# Reshaping a nanobody against the ffsA carrier domain

A helical phenylalanine is the landmark of this site on the carrier domain of ffsA, a polyketide synthase-nonribosomal peptide synthetase from Aspergillus flavipes. Both CDR1 and CDR3 of the starting nanobody rest against it.

Target sequence: RDSTEKLKDIWTQVLGQGMTSLHHIDAQSDFFHVGGSSLALVEVQAKIKTIFQVEVSLVQLFENPTLGAMARMVDPTA

Starting nanobody: DVQLVESGGGLVQAGGSLRLSCAASGFIDKNDFLYWGRQAPGKGREWVSFIELEEGYTAYASSVKGRFTISRDNAKNTLYLQMNNLKPEDTALYYCAKLSVIGGRRSSSWGQGTQVTVSS

Predicted structure:
Amino acid sequence: RDSTEKLKDIWTQVLGQGMTSLHHIDAQSDFFHVGGSSLALVEVQAKIKTIFQVEVSLVQLFENPTLGAMARMVDPTA
Amino acid sequence: DVQLVESGGGLVQAGGSLRLSCAASGFIDKNDFLYWGRQAPGKGREWVSFIELEEGYTAYASSVKGRFTISRDNAKNTLYLQMNNLKPEDTALYYCAKLSVIGGRRSSSWGQGTQVTVSS
Repeated sequence: RDSTEKLKDIWTQVLGQGMTSLHHIDAQSDFFHVGGSSLALVEVQAKIKTIFQVEVSLVQLFENPTLGAMARMVDPTA
Repeated sequence: DVQLVESGGGLVQAGGSLRLSCAASGFIDKNDFLYWGRQAPGKGREWVSFIELEEGYTAYASSVKGRFTISRDNAKNTLYLQMNNLKPEDTALYYCAKLSVIGGRRSSSWGQGTQVTVSS
């Protein structure tokens, strides 16, 4: 519903529910710290384009990989 | 650490082609990805293409898809960008980067860039 919850669903789809401690994910969680990889980040980028209809560069995602930072990138109505 | 040196830039007429090279010195892990970006004068940085090294996945910005091709020569530790059907809008400083994650920690290495100028 809100951008953060949709993005958390994307992380879960890409990483798998059992791969990391996903039940502890909040706005400060870092995609790479919770088990993300370079290939997984590419999948996140693709799902962001599909779900939010926003093109976010892979470099932006890599440099700002927290859930909160990504949510701010994808919320065009803020 | 890895050092990245771009070459192959220059002046070319619209519709022409160039091939950029990025020579890497040092180790590149299968979990790294290699990437070309560009920056036109007075504009923000724009990603162009990347290659993920474990499975070889490639992707392109929509503005260059079908015209540019990223490739890698593992034996030479070199990344290439073949640019065809160049347009004046492609004029920019082109740079390569290695983006790595080791144990959850991010790192990046950047080249100095090579200038591409496309005249009409």

That phenylalanine is target F62. CDR3 also reaches target F32 and P65, while CDR2 covers target L39, V42 and L58. Numbering runs sequentially along each chain, without an antibody scheme, and residues belong to the binder unless marked as the target's. All structures and binding effects here come from computation and would have to be checked by experiment.

Each variant is built on the current lead, initially the starting nanobody, and compared with it.

## S100I and V101R

In CDR3, S100 grazes target F62 and V101 rests on target F32. The pair is predicted to be harmful and is dropped. No reliable binding pose emerges; one possibility is that a long, charged arginine fits poorly where a compact valine sits.

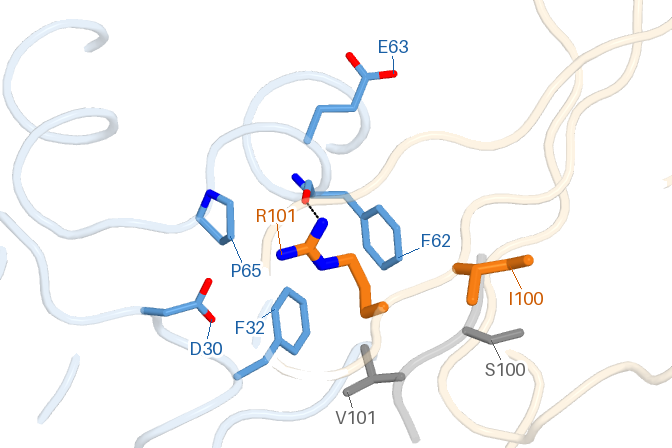
S100I and V101R near target F32 and F62, with old side chains gray, new ones orange and target residues blue. In every panel, a dashed line is a polar contact in that particular model; a bond that most other predictions lack is treated as absent in the text.

## F33S and R106L

F33 in CDR1 contacts target S38, L58 and F62. R106 in CDR3 lies against target F32, F62 and P65 and hydrogen-bonds to the backbone of target F62 and E63. Predicted affinity falls, and the complex is uncertain. Serine lacks the ring and leucine lacks side-chain hydrogen-bond donors, so either loss could matter.

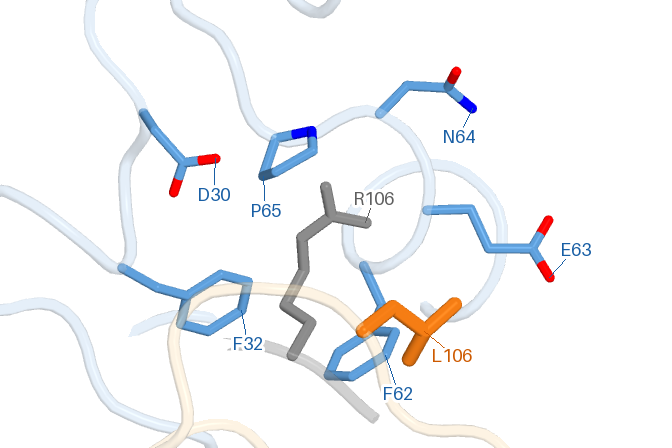
R106L, overlaid on the earlier pose, beside target F32, F62 and E63.

## N31D, F33L and L99F

N31 in CDR1 hydrogen-bonds through its backbone to target S38, while F33 and CDR3's L99 both touch target F62. Together the substitutions are predicted to be harmless, but they are not kept. D31 only brushes target S38, L33 loses target F62, and F99 adds target V59. Gains and losses may cancel.

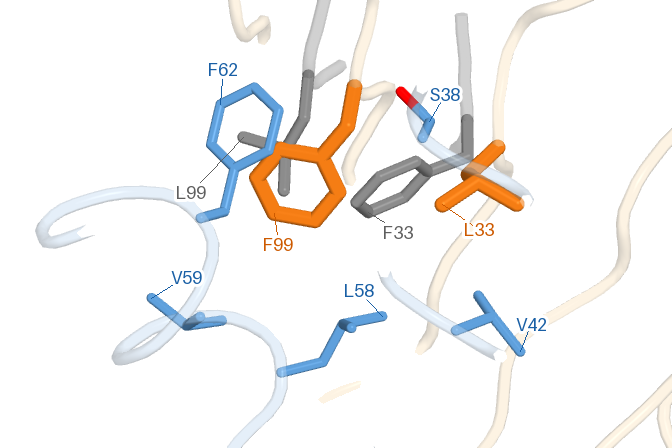
F33L and L99F with target S38, L58, V59 and F62.

## E52Y and Y57F

In CDR2, E52 sits against target L39 and Y57 against target V42. Predicted affinity is about level, so the current lead stays. The new rings keep the same partners, which may explain the tie. Elsewhere, binder S62 gains hydrogen bonding to target E55, and F33 loses target F62.

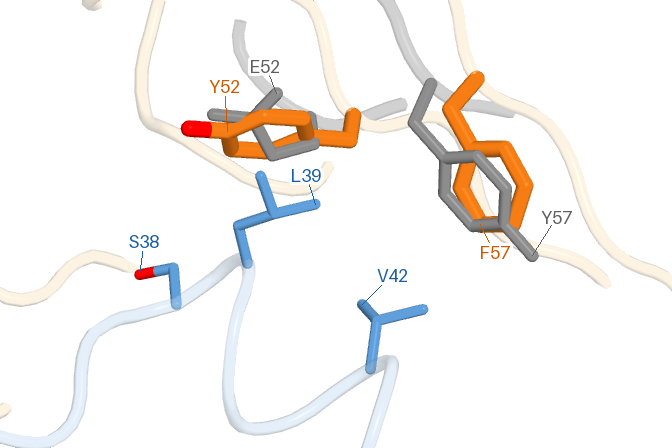
E52Y and Y57F facing target S38, L39 and V42.

## L99G and R106W

L99 and R106 both cover target F62, with the arginine also bonding to its backbone. This variant comes out behind in the prediction and cannot be placed reliably. Glycine probably leaves a hollow, and a rigid tryptophan is unlikely to reproduce arginine's hydrogen bonds.

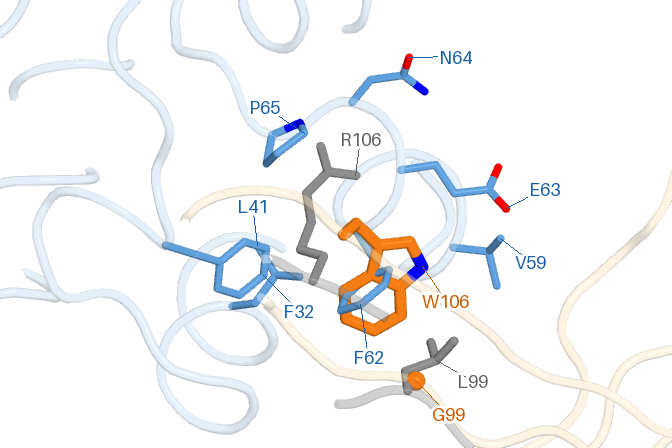
L99G and R106W, superimposed on the earlier pose, around target F32, V59 and F62.

## L99M

Here the leucine against target F62 alone becomes methionine. The substitution is predicted to be harmless and is not carried forward. M99 touches target V59 as well as F62, and R106 gains a salt bridge to target D30. A flexible hydrophobic chain seems acceptable here, though the added contacts bring no evident advantage.

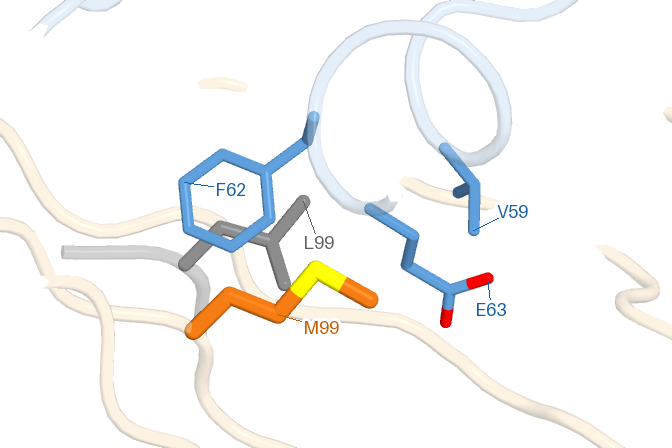
L99M next to target V59, F62 and E63.

## F33A and R106Q

These substitutions replace the ring spanning target S38, L58 and F62 and the arginine bonded to the target backbone. The variant is expected to be a weaker binder. Its pose is unresolved, but alanine presumably covers too little surface, and glutamine may be too short to stand in for arginine.

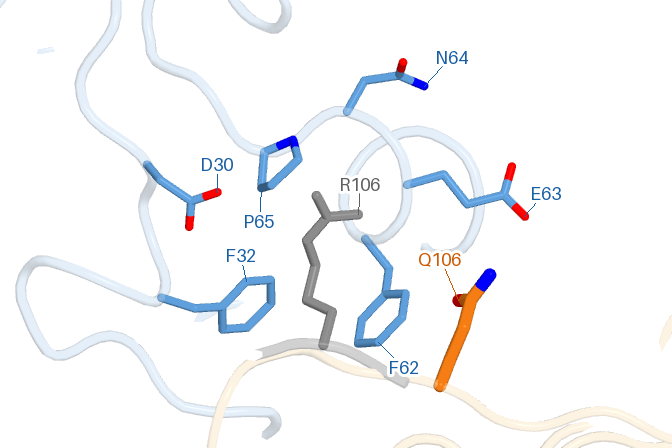
R106Q, placed on the earlier pose, near target F32, F62 and E63.

## V101Y and G104I

V101 contacts target F32, and G104, also in CDR3, skims target F32 and H33. The variant is predicted to bind worse, with no dependable pose. Both substitutions add bulk where the loop approaches the target, and losing glycine may also restrict the loop's shape.

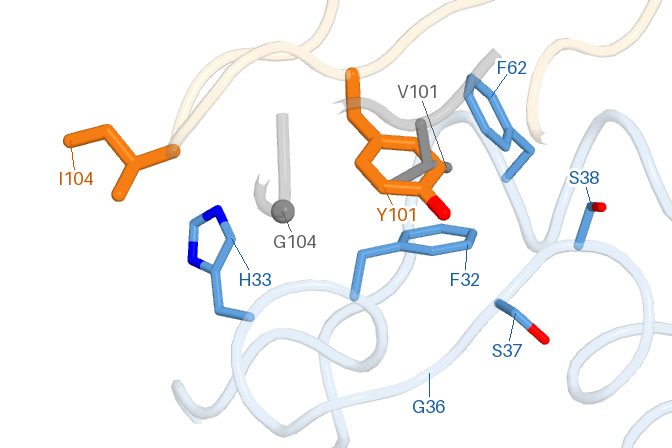
V101Y and G104I by target F32, H33 and F62.

## E52F and S100F

E52 lies on target L39, while S100 makes only glancing contact with target F62. Predicted affinity rises, and this variant becomes the current lead.

F52 spreads across target S38, L39 and V42, whereas F100 remains marginal. F50 in CDR2 gains target V59, Y57 trades target V42 for target L58 and a hydrogen bond to target Q45, and F33 loses target L58. Replacing a carboxylate with a ring over a nonpolar patch is a plausible reason, although neither substitution is tested alone.

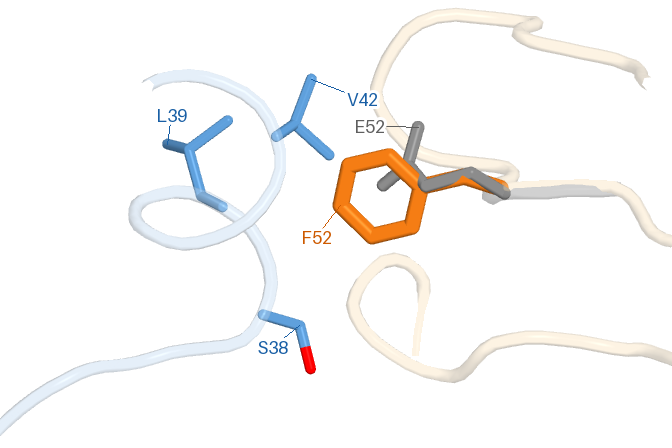
E52F at target S38, L39 and V42, with the old binder overlaid on the new pose.

## F33Y, E55I and Y57L

F33 now contacts target S38, L41 and F62. In CDR2, E55 rests on target L39, and Y57 engages target Q45 and L58. The combination is predicted to be helpful, and all three substitutions enter the current lead.

Y33 hydrogen-bonds to the backbone of target S38 while keeping target F62. L57 settles on target V42, I55 lightly touches target L39 and V42, and F50 loses target V59. The new hydrogen bond and a less polar CDR2 could both contribute.

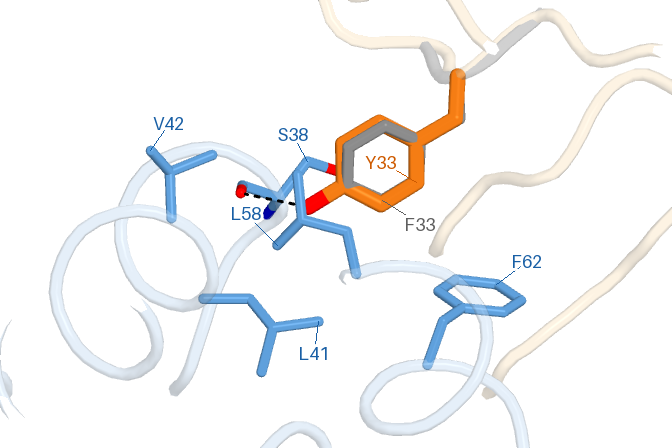
F33Y among target S38, L41 and F62.

## Y33T and R106V

Y33 and R106 each combine contact with target F62 and hydrogen bonding to the target backbone. Predicted affinity falls steeply, and no trustworthy complex results. Short, branched threonine and valine probably cannot reach those partners.

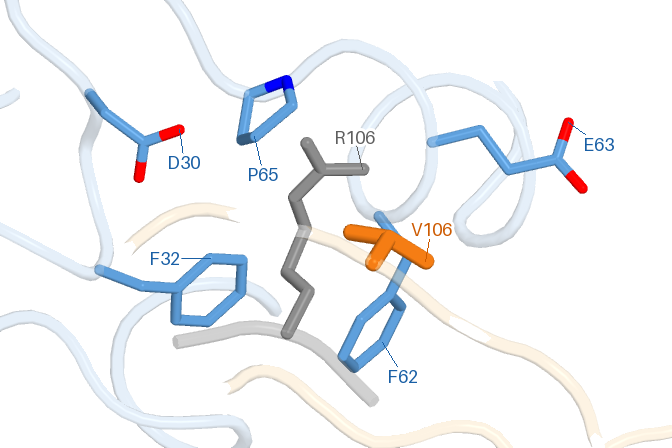
R106V with target F32, F62, E63 and P65.

## Y33D, Y35R and L57V

Y33 bonds to target S38, Y35 in CDR1 now just brushes target E63, and L57 covers target V42. The variant is expected to be a much weaker binder. With its pose uncertain, the cause is a guess: new charges may be costly to bury, and valine offers less reach.

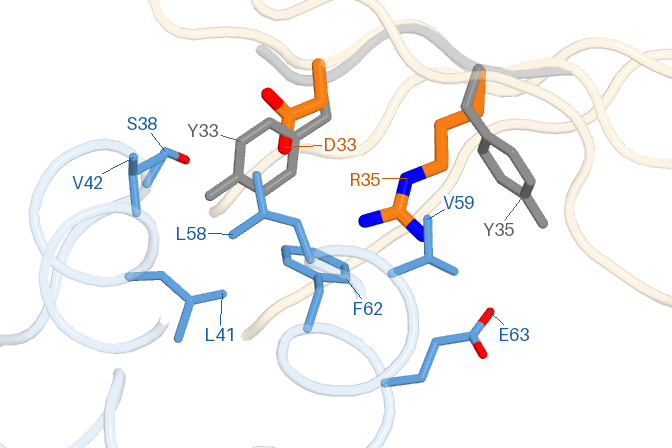
Y33D and Y35R, overlaid on the earlier pose, near target S38, V59, F62 and E63.

## L99F

Phenylalanine again replaces the leucine on target F62, this time alone. The substitution is predicted to be harmful. F99 retains target F62, Y35 gains target V59, and framework W47 loses target S57. These contacts do not clearly explain the result. The earlier tie involving L99F had a smaller leucine at position 33, so room for the ring may depend on its neighbors.

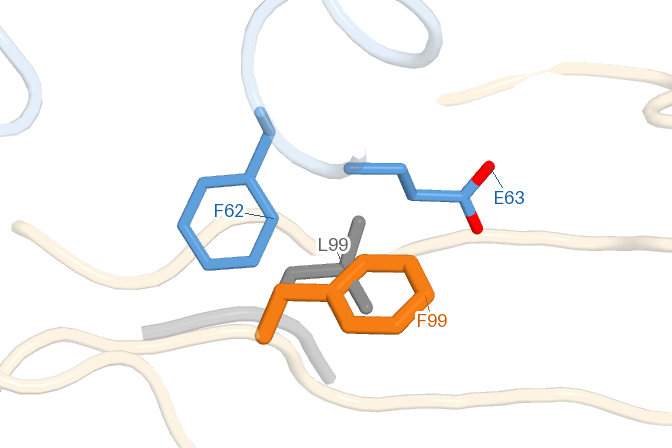
L99F beside target F62 and E63.

## Y33R, F50Y and S107F

Y33 engages target S38 and F62, F50 lies on target L58, and S107 in CDR3 grazes target F62. The variant comes out far behind in the prediction, without a credible pose. Adding a charge and a hydroxyl against largely nonpolar surface may be responsible, as may the bulk at position 107.

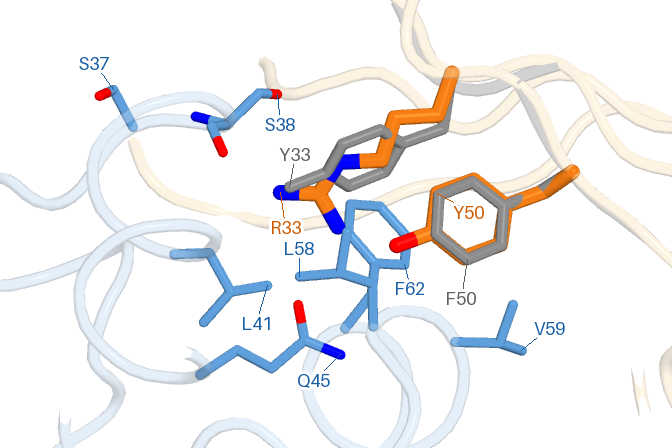
Y33R and F50Y, set onto the earlier pose, with target S38, L58 and F62.

## Y35L

Y35 makes only faint contact with target E63. With leucine there, the variant is predicted to bind better and becomes the current lead. L35 itself merely skims target V59, but F50 regains contact with that valine. The credit belongs to this single substitution, and the smaller side chain may let its neighbors seat more closely.

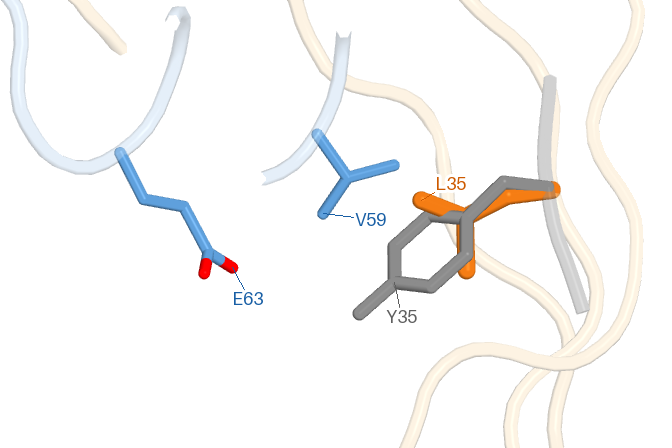
Y35L near target V59 and E63.

## F52V and E54Y

F52 covers target S38, L39 and V42, and its CDR2 neighbor E54 brushes target L39. Predicted affinity falls sharply. V52 only grazes target L58, and Y33 loses a contact it has in the current lead with target L41. Y54 does settle on target L39, but apparently cannot make up for the missing ring.

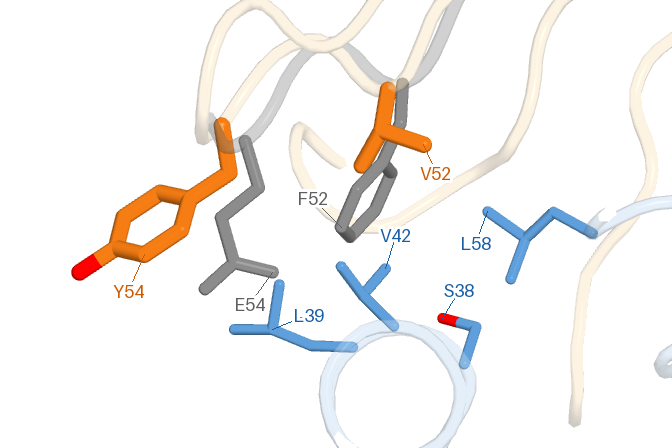
F52V and E54Y with target S38, L39, V42 and L58.

## F52Y, E54V and V101W

F52 and, lightly, E54 meet target L39, while V101 now contacts target F32 and F62. The variant is predicted to bind much worse, and its placement is unreliable. Tyrosine at position 52 is tolerated in an earlier variant, so crowding by tryptophan is a reasonable suspect, though an unproven one.

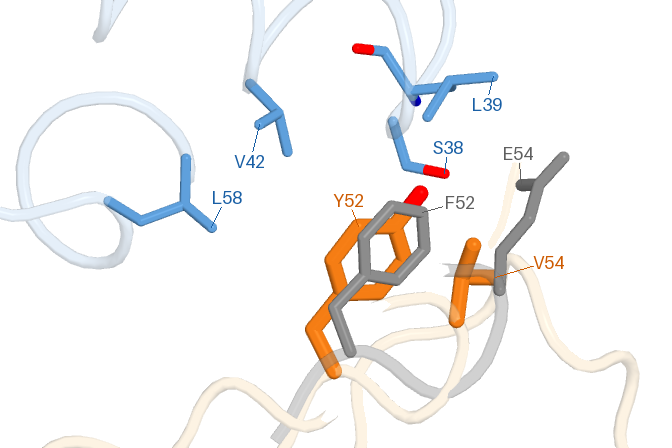
F52Y and E54V facing target S38, L39 and V42.

## Y33L, E54G and F100S

Y33 bonds to target S38 and contacts target L41 and F62; E54 and F100 skim target L39 and F62, respectively. The variant comes out behind in the prediction and is not kept.

The pose shifts, with L33 on target S38, V42 and L58, G54 lacking steady contact, and S100 marginal. N31 loses its bond to target S38, and W47 and F50 leave target V59. New contacts, including a salt bridge from binder R45 to target E63, seem not to compensate. Y33 may help fix the binder's orientation.

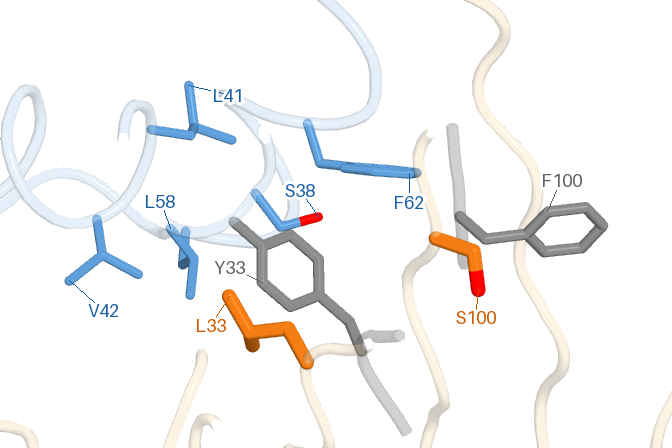
Y33L and F100S among target S38, V42, L58 and F62.

## What this target asks of a binder

The best design is the Y35L variant, carrying F33Y, Y35L, E52F, E55I, Y57L and S100F. It is predicted to bind far better than the starting nanobody, with moderate confidence in its modelled interface.

Final nanobody: DVQLVESGGGLVQAGGSLRLSCAASGFIDKNDYLLWGRQAPGKGREWVSFIFLEIGLTAYASSVKGRFTISRDNAKNTLYLQMNNLKPEDTALYYCAKLFVIGGRRSSSWGQGTQVTVSS

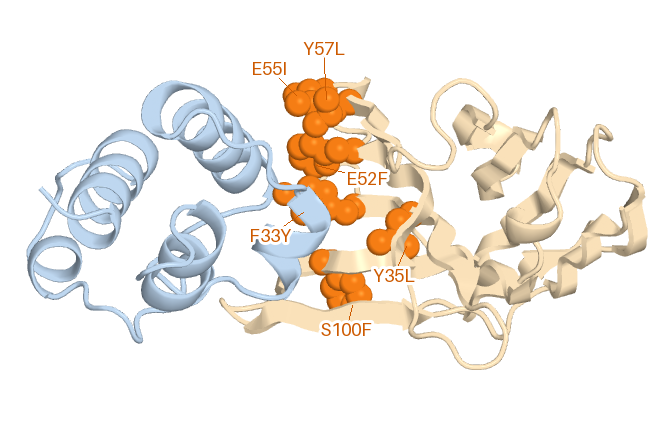
The final complex, with the target pale blue, the binder pale orange and side chains that differ from the start as orange spheres.

The predictions favor nonpolar coverage anchored by hydrogen bonds to the target backbone. Y33 and R106 supply both, flanking target F62 while bonding to target S38 and to target F62 and E63, respectively. In CDR2, they favor phenylalanine at position 52 over target L39 and V42, with aliphatic residues at 55 and 57. W47 and F50 cover the stretch from target S57 to V59.

Moderate size is preferred elsewhere: leucine at 35, leucine or perhaps methionine at 99, valine at 101, and glycine at 104, whose backbone bonds to that of target H33 in the final model.

The predictions disfavor small or charged residues at 33, replacing R106, shrinking F52, and adding bulk at 101 or 104, or at 99 alongside Y33. Only positions 35 and 99 are varied alone, so the other preferences are inferred from combined substitutions and modelled contacts.